# Reshaping a helical minibinder against a thioredoxin domain-containing protein

The surface covered by the binder combined the target's C-terminal helix, a neighbouring pair of strands with their connecting turn, and the end of a helix near the N terminus. The target was a thioredoxin domain-containing protein from Gammaproteobacteria, and the binder was a 90-residue minibinder. Every structure and outcome described here was computed, and none was measured.

Target sequence: MQDITSLEMLENLKREEDALLVLFGGRACNVCHSIKPKLIELIEAQYPKIKMVYVDCHDVTDVCAQEGVFTLPTLQIFFTGQRFIEEVRSFSLQKVMQEIERPYQLLFEG

Starting binder: MSRTYRQIFARLLRIYRALERGDYRLAEEYFQQLIDDAYEEGNHDLYQIFLAARARLNAARRNGGSSEERIAVAEELVRRVRRRRRRRRD

This is the structural model for those sequences.
Amino acid sequence: MQDITSLEMLENLKREEDALLVLFGGRACNVCHSIKPKLIELIEAQYPKIKMVYVDCHDVTDVCAQEGVFTLPTLQIFFTGQRFIEEVRSFSLQKVMQEIERPYQLLFEG
Amino acid sequence: MSRTYRQIFARLLRIYRALERGDYRLAEEYFQQLIDDAYEEGNHDLYQIFLAARARLNAARRNGGSSEERIAVAEELVRRVRRRRRRRRD
């Protein structure tokens, strides 16, 4: 999972990547650290064409502020730059995996 | 993916989401955008594909087709556009 270091980097990825997952977290967020490895495992197994990036809101506070992320963890998933998923604080990874199946198939598998 | 096809697929996904919600007015707006852009660019193949898909959706709506049948129109449209992209790239 690639670390985001600036708003420009994130905006470029949204523009360039066909499918992008953004996990917003922080060093002091224990829930974020628990979710991150599970998310990587599930996405790599089921949706390998999704690019995954991580935003540490303590390191790059301006990115989180600009994206309107004030509660951690926050998960966003974009297809063709359009946000399909936004889950905040407490969410089911299984439900997210189910919800992105159709847009992923439409874009990559037909 | 080329920038032009990325924009097309973004609108196709918006049509899919609109149809999933039953928002046929919004879906028609996105269809019209695709049709207009294909016409202005002189892309006769995509223009015909988009017109045919809109006609199929309108027929399904008139005949009282299920929401799954209407969504299937969007899914088939995405598949046809993907095949066109692959042919042009090759």

Binder helix 1 ran across all three parts of this surface, while helix 4 lay against the target's C-terminal end. Each step introduced one or two mutations into the baseline, meaning the best design up to that point.

## Step 1: R17S and R79N

Predicted affinity for the R17S/R79N variant went down, and the starting design remained the baseline. Binder R17, on helix 1, had hydrogen-bonded to target Q82 and the backbone of target R83 while lying against F84. Binder R79, on helix 4, had rested on target G110. The variant could not be placed reliably on the target. Serine was probably too short to replace the arginine, although either mutation could have contributed.

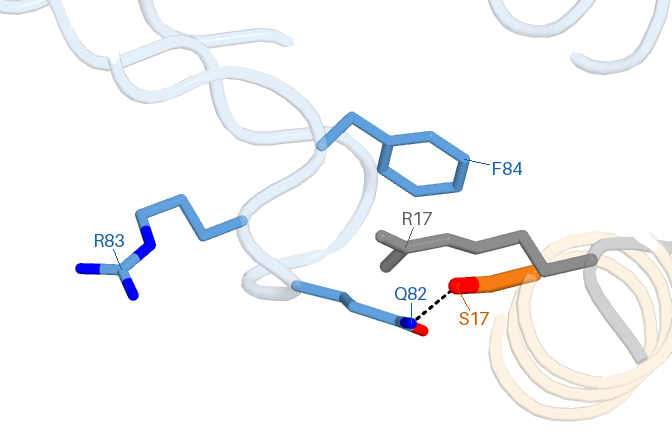
R17S beside target Q82, R83 and F84, with the old side chain in gray, the new one in orange and target residues in blue. The close-ups each come from a single predicted structure, whose polar contacts are dashed; a bond that most other predictions lack is treated as absent in the text.

## Step 2: F9M and A10H

The takeaway for F9M with A10H was that predicted binding improved, and the pair entered the baseline. Both sat on helix 1. Methionine kept the phenylalanine's hydrophobic contact with target L107. Where alanine had only grazed target T80 and Q82, histidine packed against and hydrogen-bonded to both. Filling that polar site seemed the likelier source of the gain, but neither mutation was tested alone.

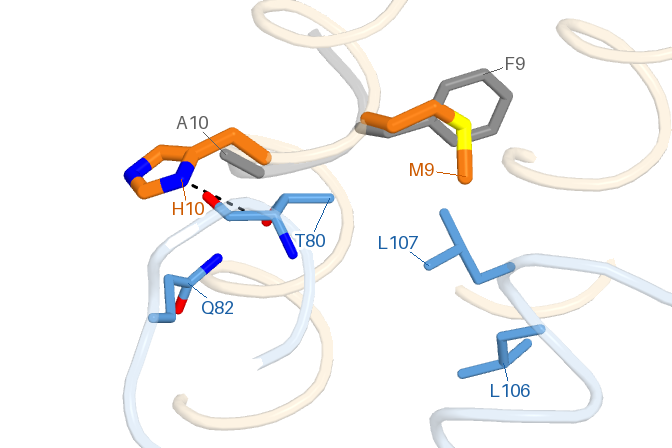
A10H and F9M with target T80, Q82, L106 and L107.

## Step 3: R6E and Y16E

The binder bearing R6E and Y16E was predicted to stick far worse than the baseline and was dropped. On helix 1, R6 had donated hydrogen bonds to the backbone of target K14, R15 and E17 and formed a salt bridge with D18, while Y16 had covered target L106. The variant had no dependable pose. Glutamate plausibly suited neither site, since it cannot donate to backbone carbonyls, repels aspartate and makes a poor partner for leucine.

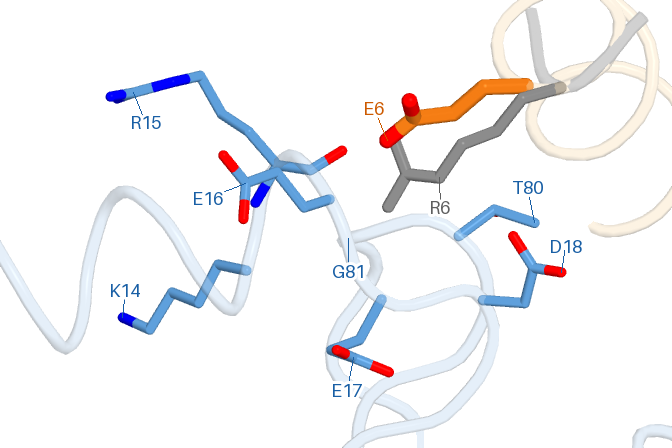
R6E, laid onto the earlier design's pose, near target K14, R15, E17, D18 and T80.

## Step 4: R14M and E75R

Predicted affinity for the R14M/E75R variant stayed about the same, so the baseline was kept. On helix 1, R14 had only brushed target Q82, whereas methionine packed on Q82 and F84. On helix 4, E75R preserved contact with target L106 but replaced a salt bridge to R102 with a close approach of like charges. Binder L13 and Y16 also gained packing, while H10 lost some contact with target Q82. Gains and losses may have cancelled.

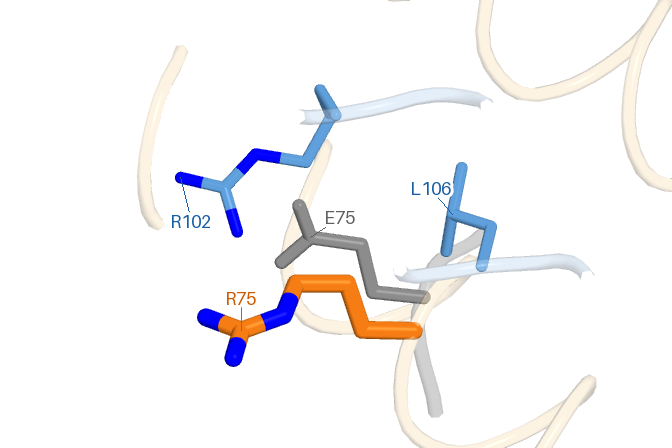
E75R next to target R102 and L106.

## Step 5: H10D and E29R

For H10D with E29R, modelled binding improved, and both were carried forward. Aspartate gave up the histidine's packing and backbone hydrogen bonds but still hydrogen-bonded to target T80 and Q82, whose hydroxyl and amide groups suit a carboxylate. Binder R17 gained contact with target Q82, Y16 regained contact with R102, and R6 lost its salt bridge. Position 29, on helix 2, had no stable target contact in either form. The credit could not be divided between the mutations.

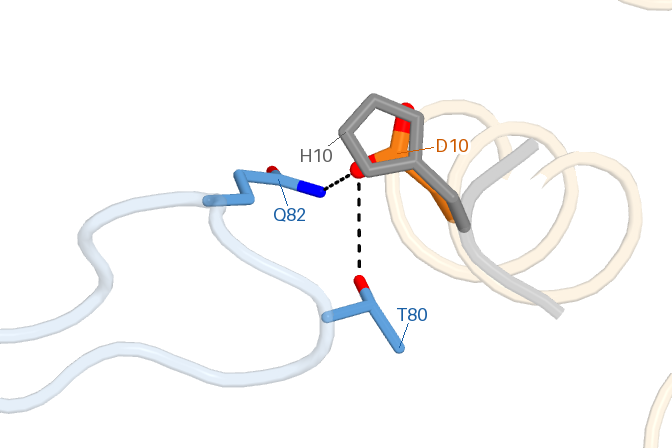
H10D with target T80 and Q82.

## Step 6: R6Q and R17E

The binder carrying R6Q and R17E was expected to hold the target far less well than the baseline, and it was set aside. Binder R6 had bonded to the target backbone at K14 through E17 and at T80, and binder R17 had engaged target Q82, R83 and F84. No convincing pose remained. Both replacements were shorter and lacked the guanidinium group, which probably allowed each arginine to reach several acceptors at once.

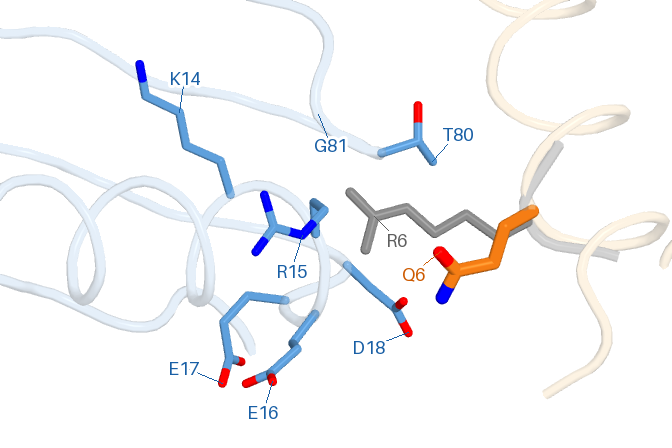
R6Q, laid onto the earlier design's pose, beside target K14 through D18 and T80.

## Step 7: L13E and R17Y

Predicted affinity for the L13E/R17Y variant fell steeply, leaving the baseline unchanged. Binder L13, on helix 1, had nestled against target F84 and L106, next to the hydrogen bonds made by binder R17. The complex could no longer be modelled with confidence. Burying a carboxylate among hydrophobic side chains is costly, and tyrosine was unlikely to reproduce the arginine's bonding, so either mutation could have been responsible.

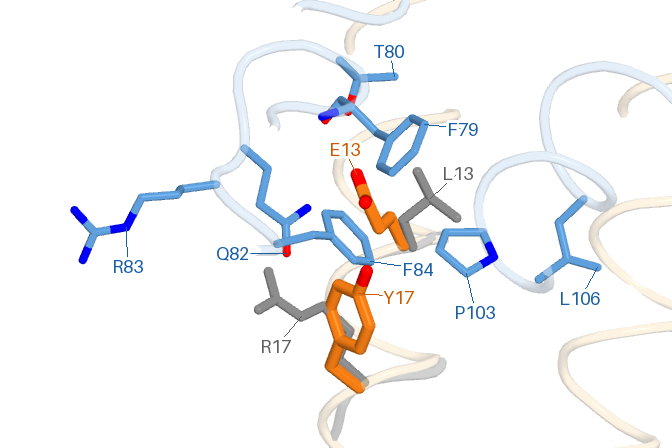
R17Y and L13E, laid onto the earlier design's pose, with target Q82, R83, F84 and L106 among the surrounding residues.

## Step 8: R17P

The verdict on R17P was that predicted binding deteriorated badly, and the arginine stayed. With the side chain that had bonded to target Q82 and R83 and covered F84 gone, no reliable pose emerged. This mutation isolated position 17, but proline also disrupts helices, so the loss could have reflected backbone distortion as well as missing contacts.

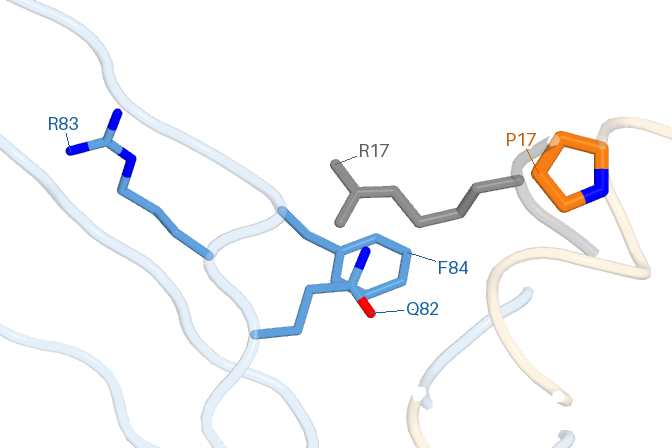
R17P facing target Q82, R83 and F84.

## Step 9: Y16W

The binder bearing Y16W was predicted to stick better than the baseline and replaced it. Tyrosine had packed on target R102 and L106. Tryptophan kept both and extended to F84 and P103, although binder R17 lost its packing on target Q82. The larger ring probably helped by covering more of the nonpolar surface between the target's strand and helix.

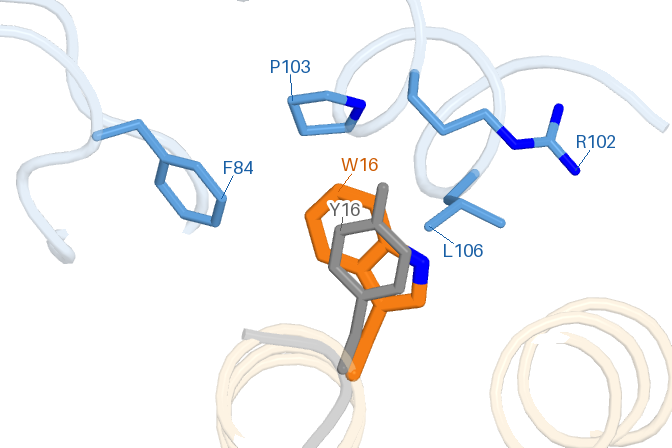
Y16W against target F84, R102, P103 and L106.

## Step 10: L13A

Computed affinity for the L13A variant dropped sharply, and leucine was retained. L13 had bridged target F84 and L106, and the alanine variant had no trustworthy pose. Because alanine favors helices and adds no charge, the simplest reading was that this site needed hydrophobic bulk, consistent with the result for L13E.

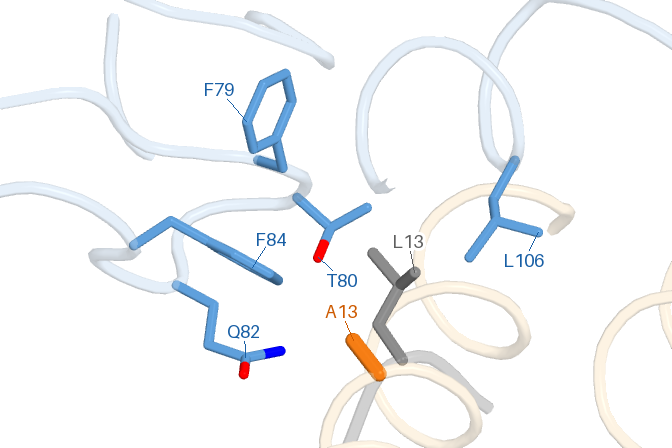
L13A, laid onto the earlier design's pose, near target F79, T80, Q82, F84 and L106.

## Step 11: E75R

With E75R alone, predicted binding deteriorated greatly, and the mutation was discarded. The arginine still touched target L106, but the salt bridge to R102 again gave way to neighbouring positive charges. That was the likely cost. The same mutation had been tolerated in step 4, where R14M or the different baseline may have masked the penalty.

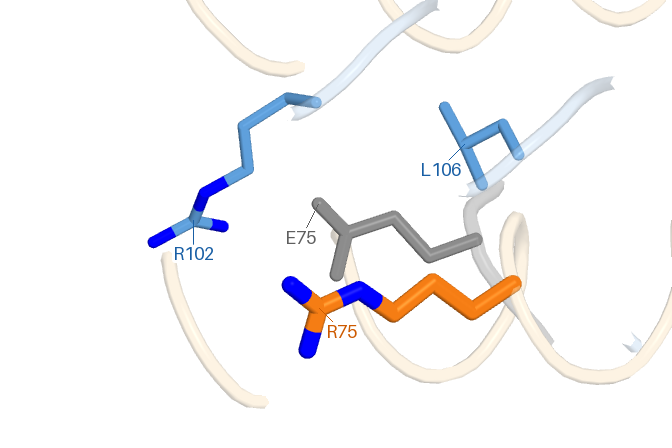
E75R alongside target R102 and L106.

## Step 12: D36R

The D36R binder was predicted to grip the target far more weakly than the baseline and was not kept. Neither aspartate nor arginine at this helix 2 position made a lasting target contact, so the interface did not explain the result. An effect on the binder's own fold or charge balance was possible.

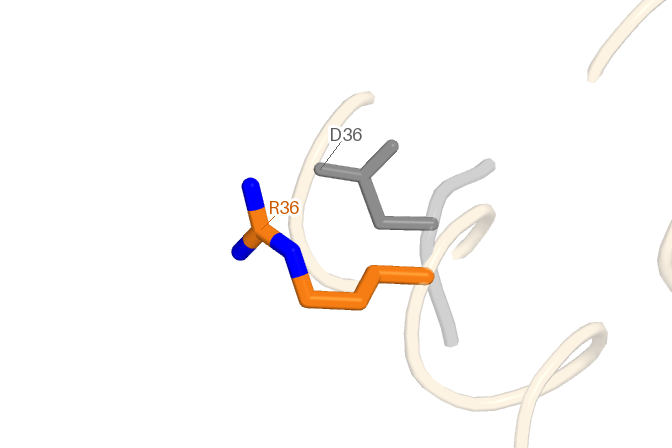
D36R, with no target residue close enough to be drawn.

## Step 13: R83Q

Predicted affinity for the R83Q variant was essentially unchanged, and the baseline stood. Binder R83, on helix 4, had only skimmed target G110, and glutamine made no persistent contact. The position appeared to be peripheral, with little to lose.

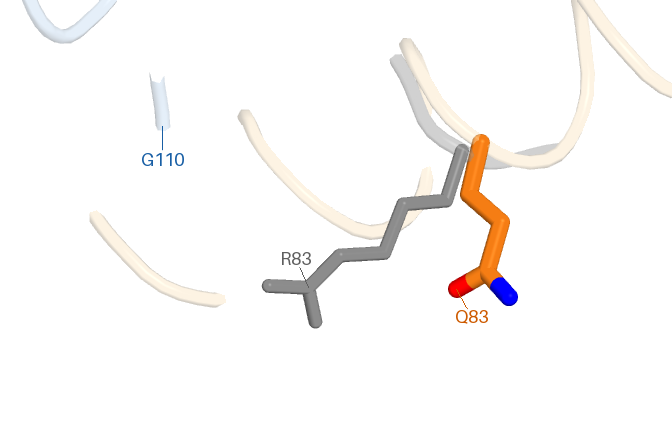
R83Q near target G110.

## Step 14: E75V and R83N

The takeaway for E75V with R83N was a large decline in modelled binding, and neither was adopted. Valine kept the contact with target L106 but could not pair with R102, while asparagine lost only the marginal contact with G110. Given the tolerance of R83Q, suspicion fell on the missing salt bridge, though R83N was never tested alone.

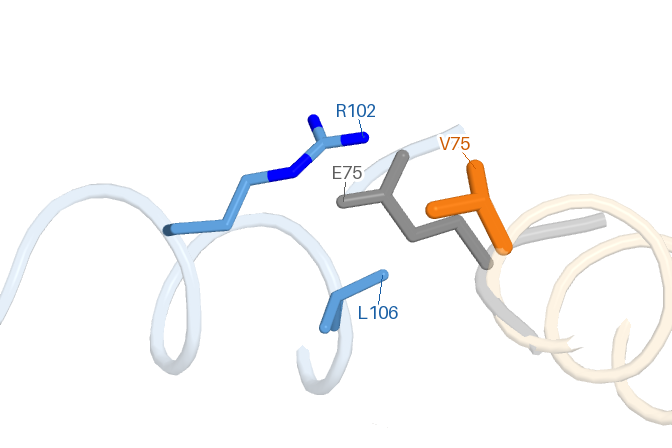
E75V with target R102 and L106.

## Step 15: M1H and R6T

The binder bearing M1H and R6T was expected to stick much worse than the baseline and was rejected. In the N-terminal loop, histidine lost the methionine's contact with target D18. Threonine merely brushed target R15, D18 and T80, forfeiting the arginine's hydrogen bonds to the target backbone. Binder M9, D10 and R82 lost contacts too. This suggested that R6 anchored that end of helix 1, although M1H may have shared the blame.

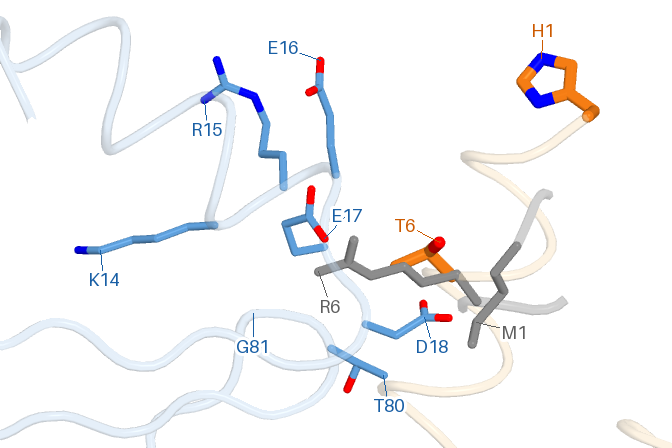
R6T and M1H near target K14 through D18 and T80.

## Step 16: R79F

Predicted affinity for the R79F variant went up, and it became the baseline. Binder R79 had by then sat close to the like charge of target R102. Phenylalanine removed that pairing and packed on target L106 and G110. Relief of repulsion and added hydrophobic contact could both have helped.

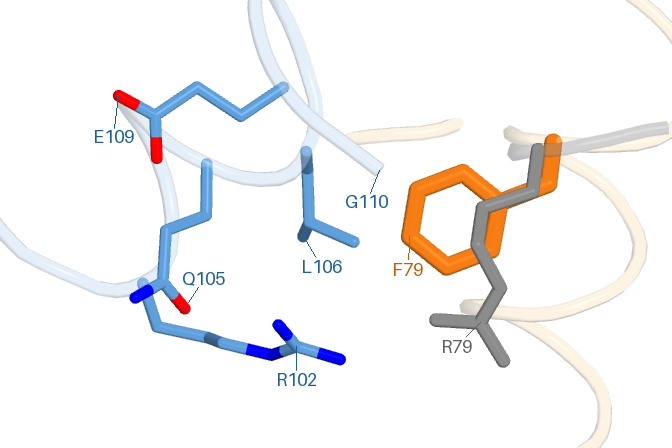
R79F among target R102, Q105, L106, E109 and G110.

## The final design

The best design overall carried F9M, A10D, Y16W, E29R and R79F. It was predicted to bind far better than the starting design, with a confidently modelled interface.

Final binder: MSRTYRQIMDRLLRIWRALERGDYRLAERYFQQLIDDAYEEGNHDLYQIFLAARARLNAARRNGGSSEERIAVAEELVFRVRRRRRRRRD

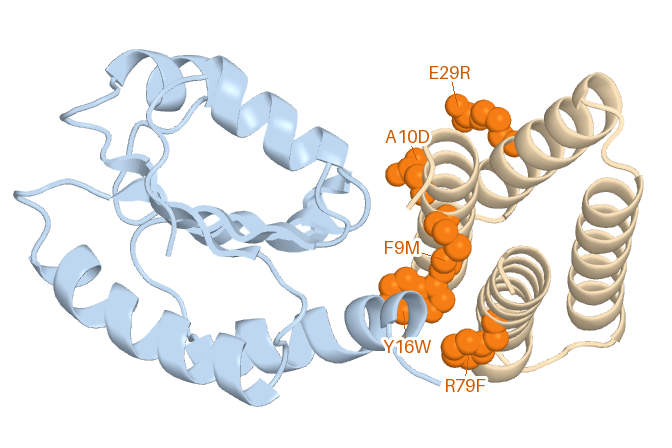
The whole final complex, with the target in pale blue, the binder in pale orange and side chains that differ from the start as orange spheres.

## What this target wants from a binder

The predictions favored a hydrophobic centre over target F84, P103, L106 and L107. Binder position 13 needed leucine-like bulk, and positions 16 and 79 did best with tryptophan and phenylalanine. Binder M9 and V78 completed this patch.

Around it, the models favored arginines at binder positions 6 and 17, bonding to the target backbone, and a hydrogen-bonding residue such as aspartate at 10, facing target T80 and Q82. Glutamate at 75 suited target R102. Binder R82 also bonded to the backbone at the target's C-terminal end, but was never varied.

The predictions argued against shrinking or charging the hydrophobic centre, placing positive charge beside target R102, or replacing binder R6 or R17, although most evidence on those two arginines came from paired mutations. D36R showed that even a position away from the interface could carry a large predicted cost.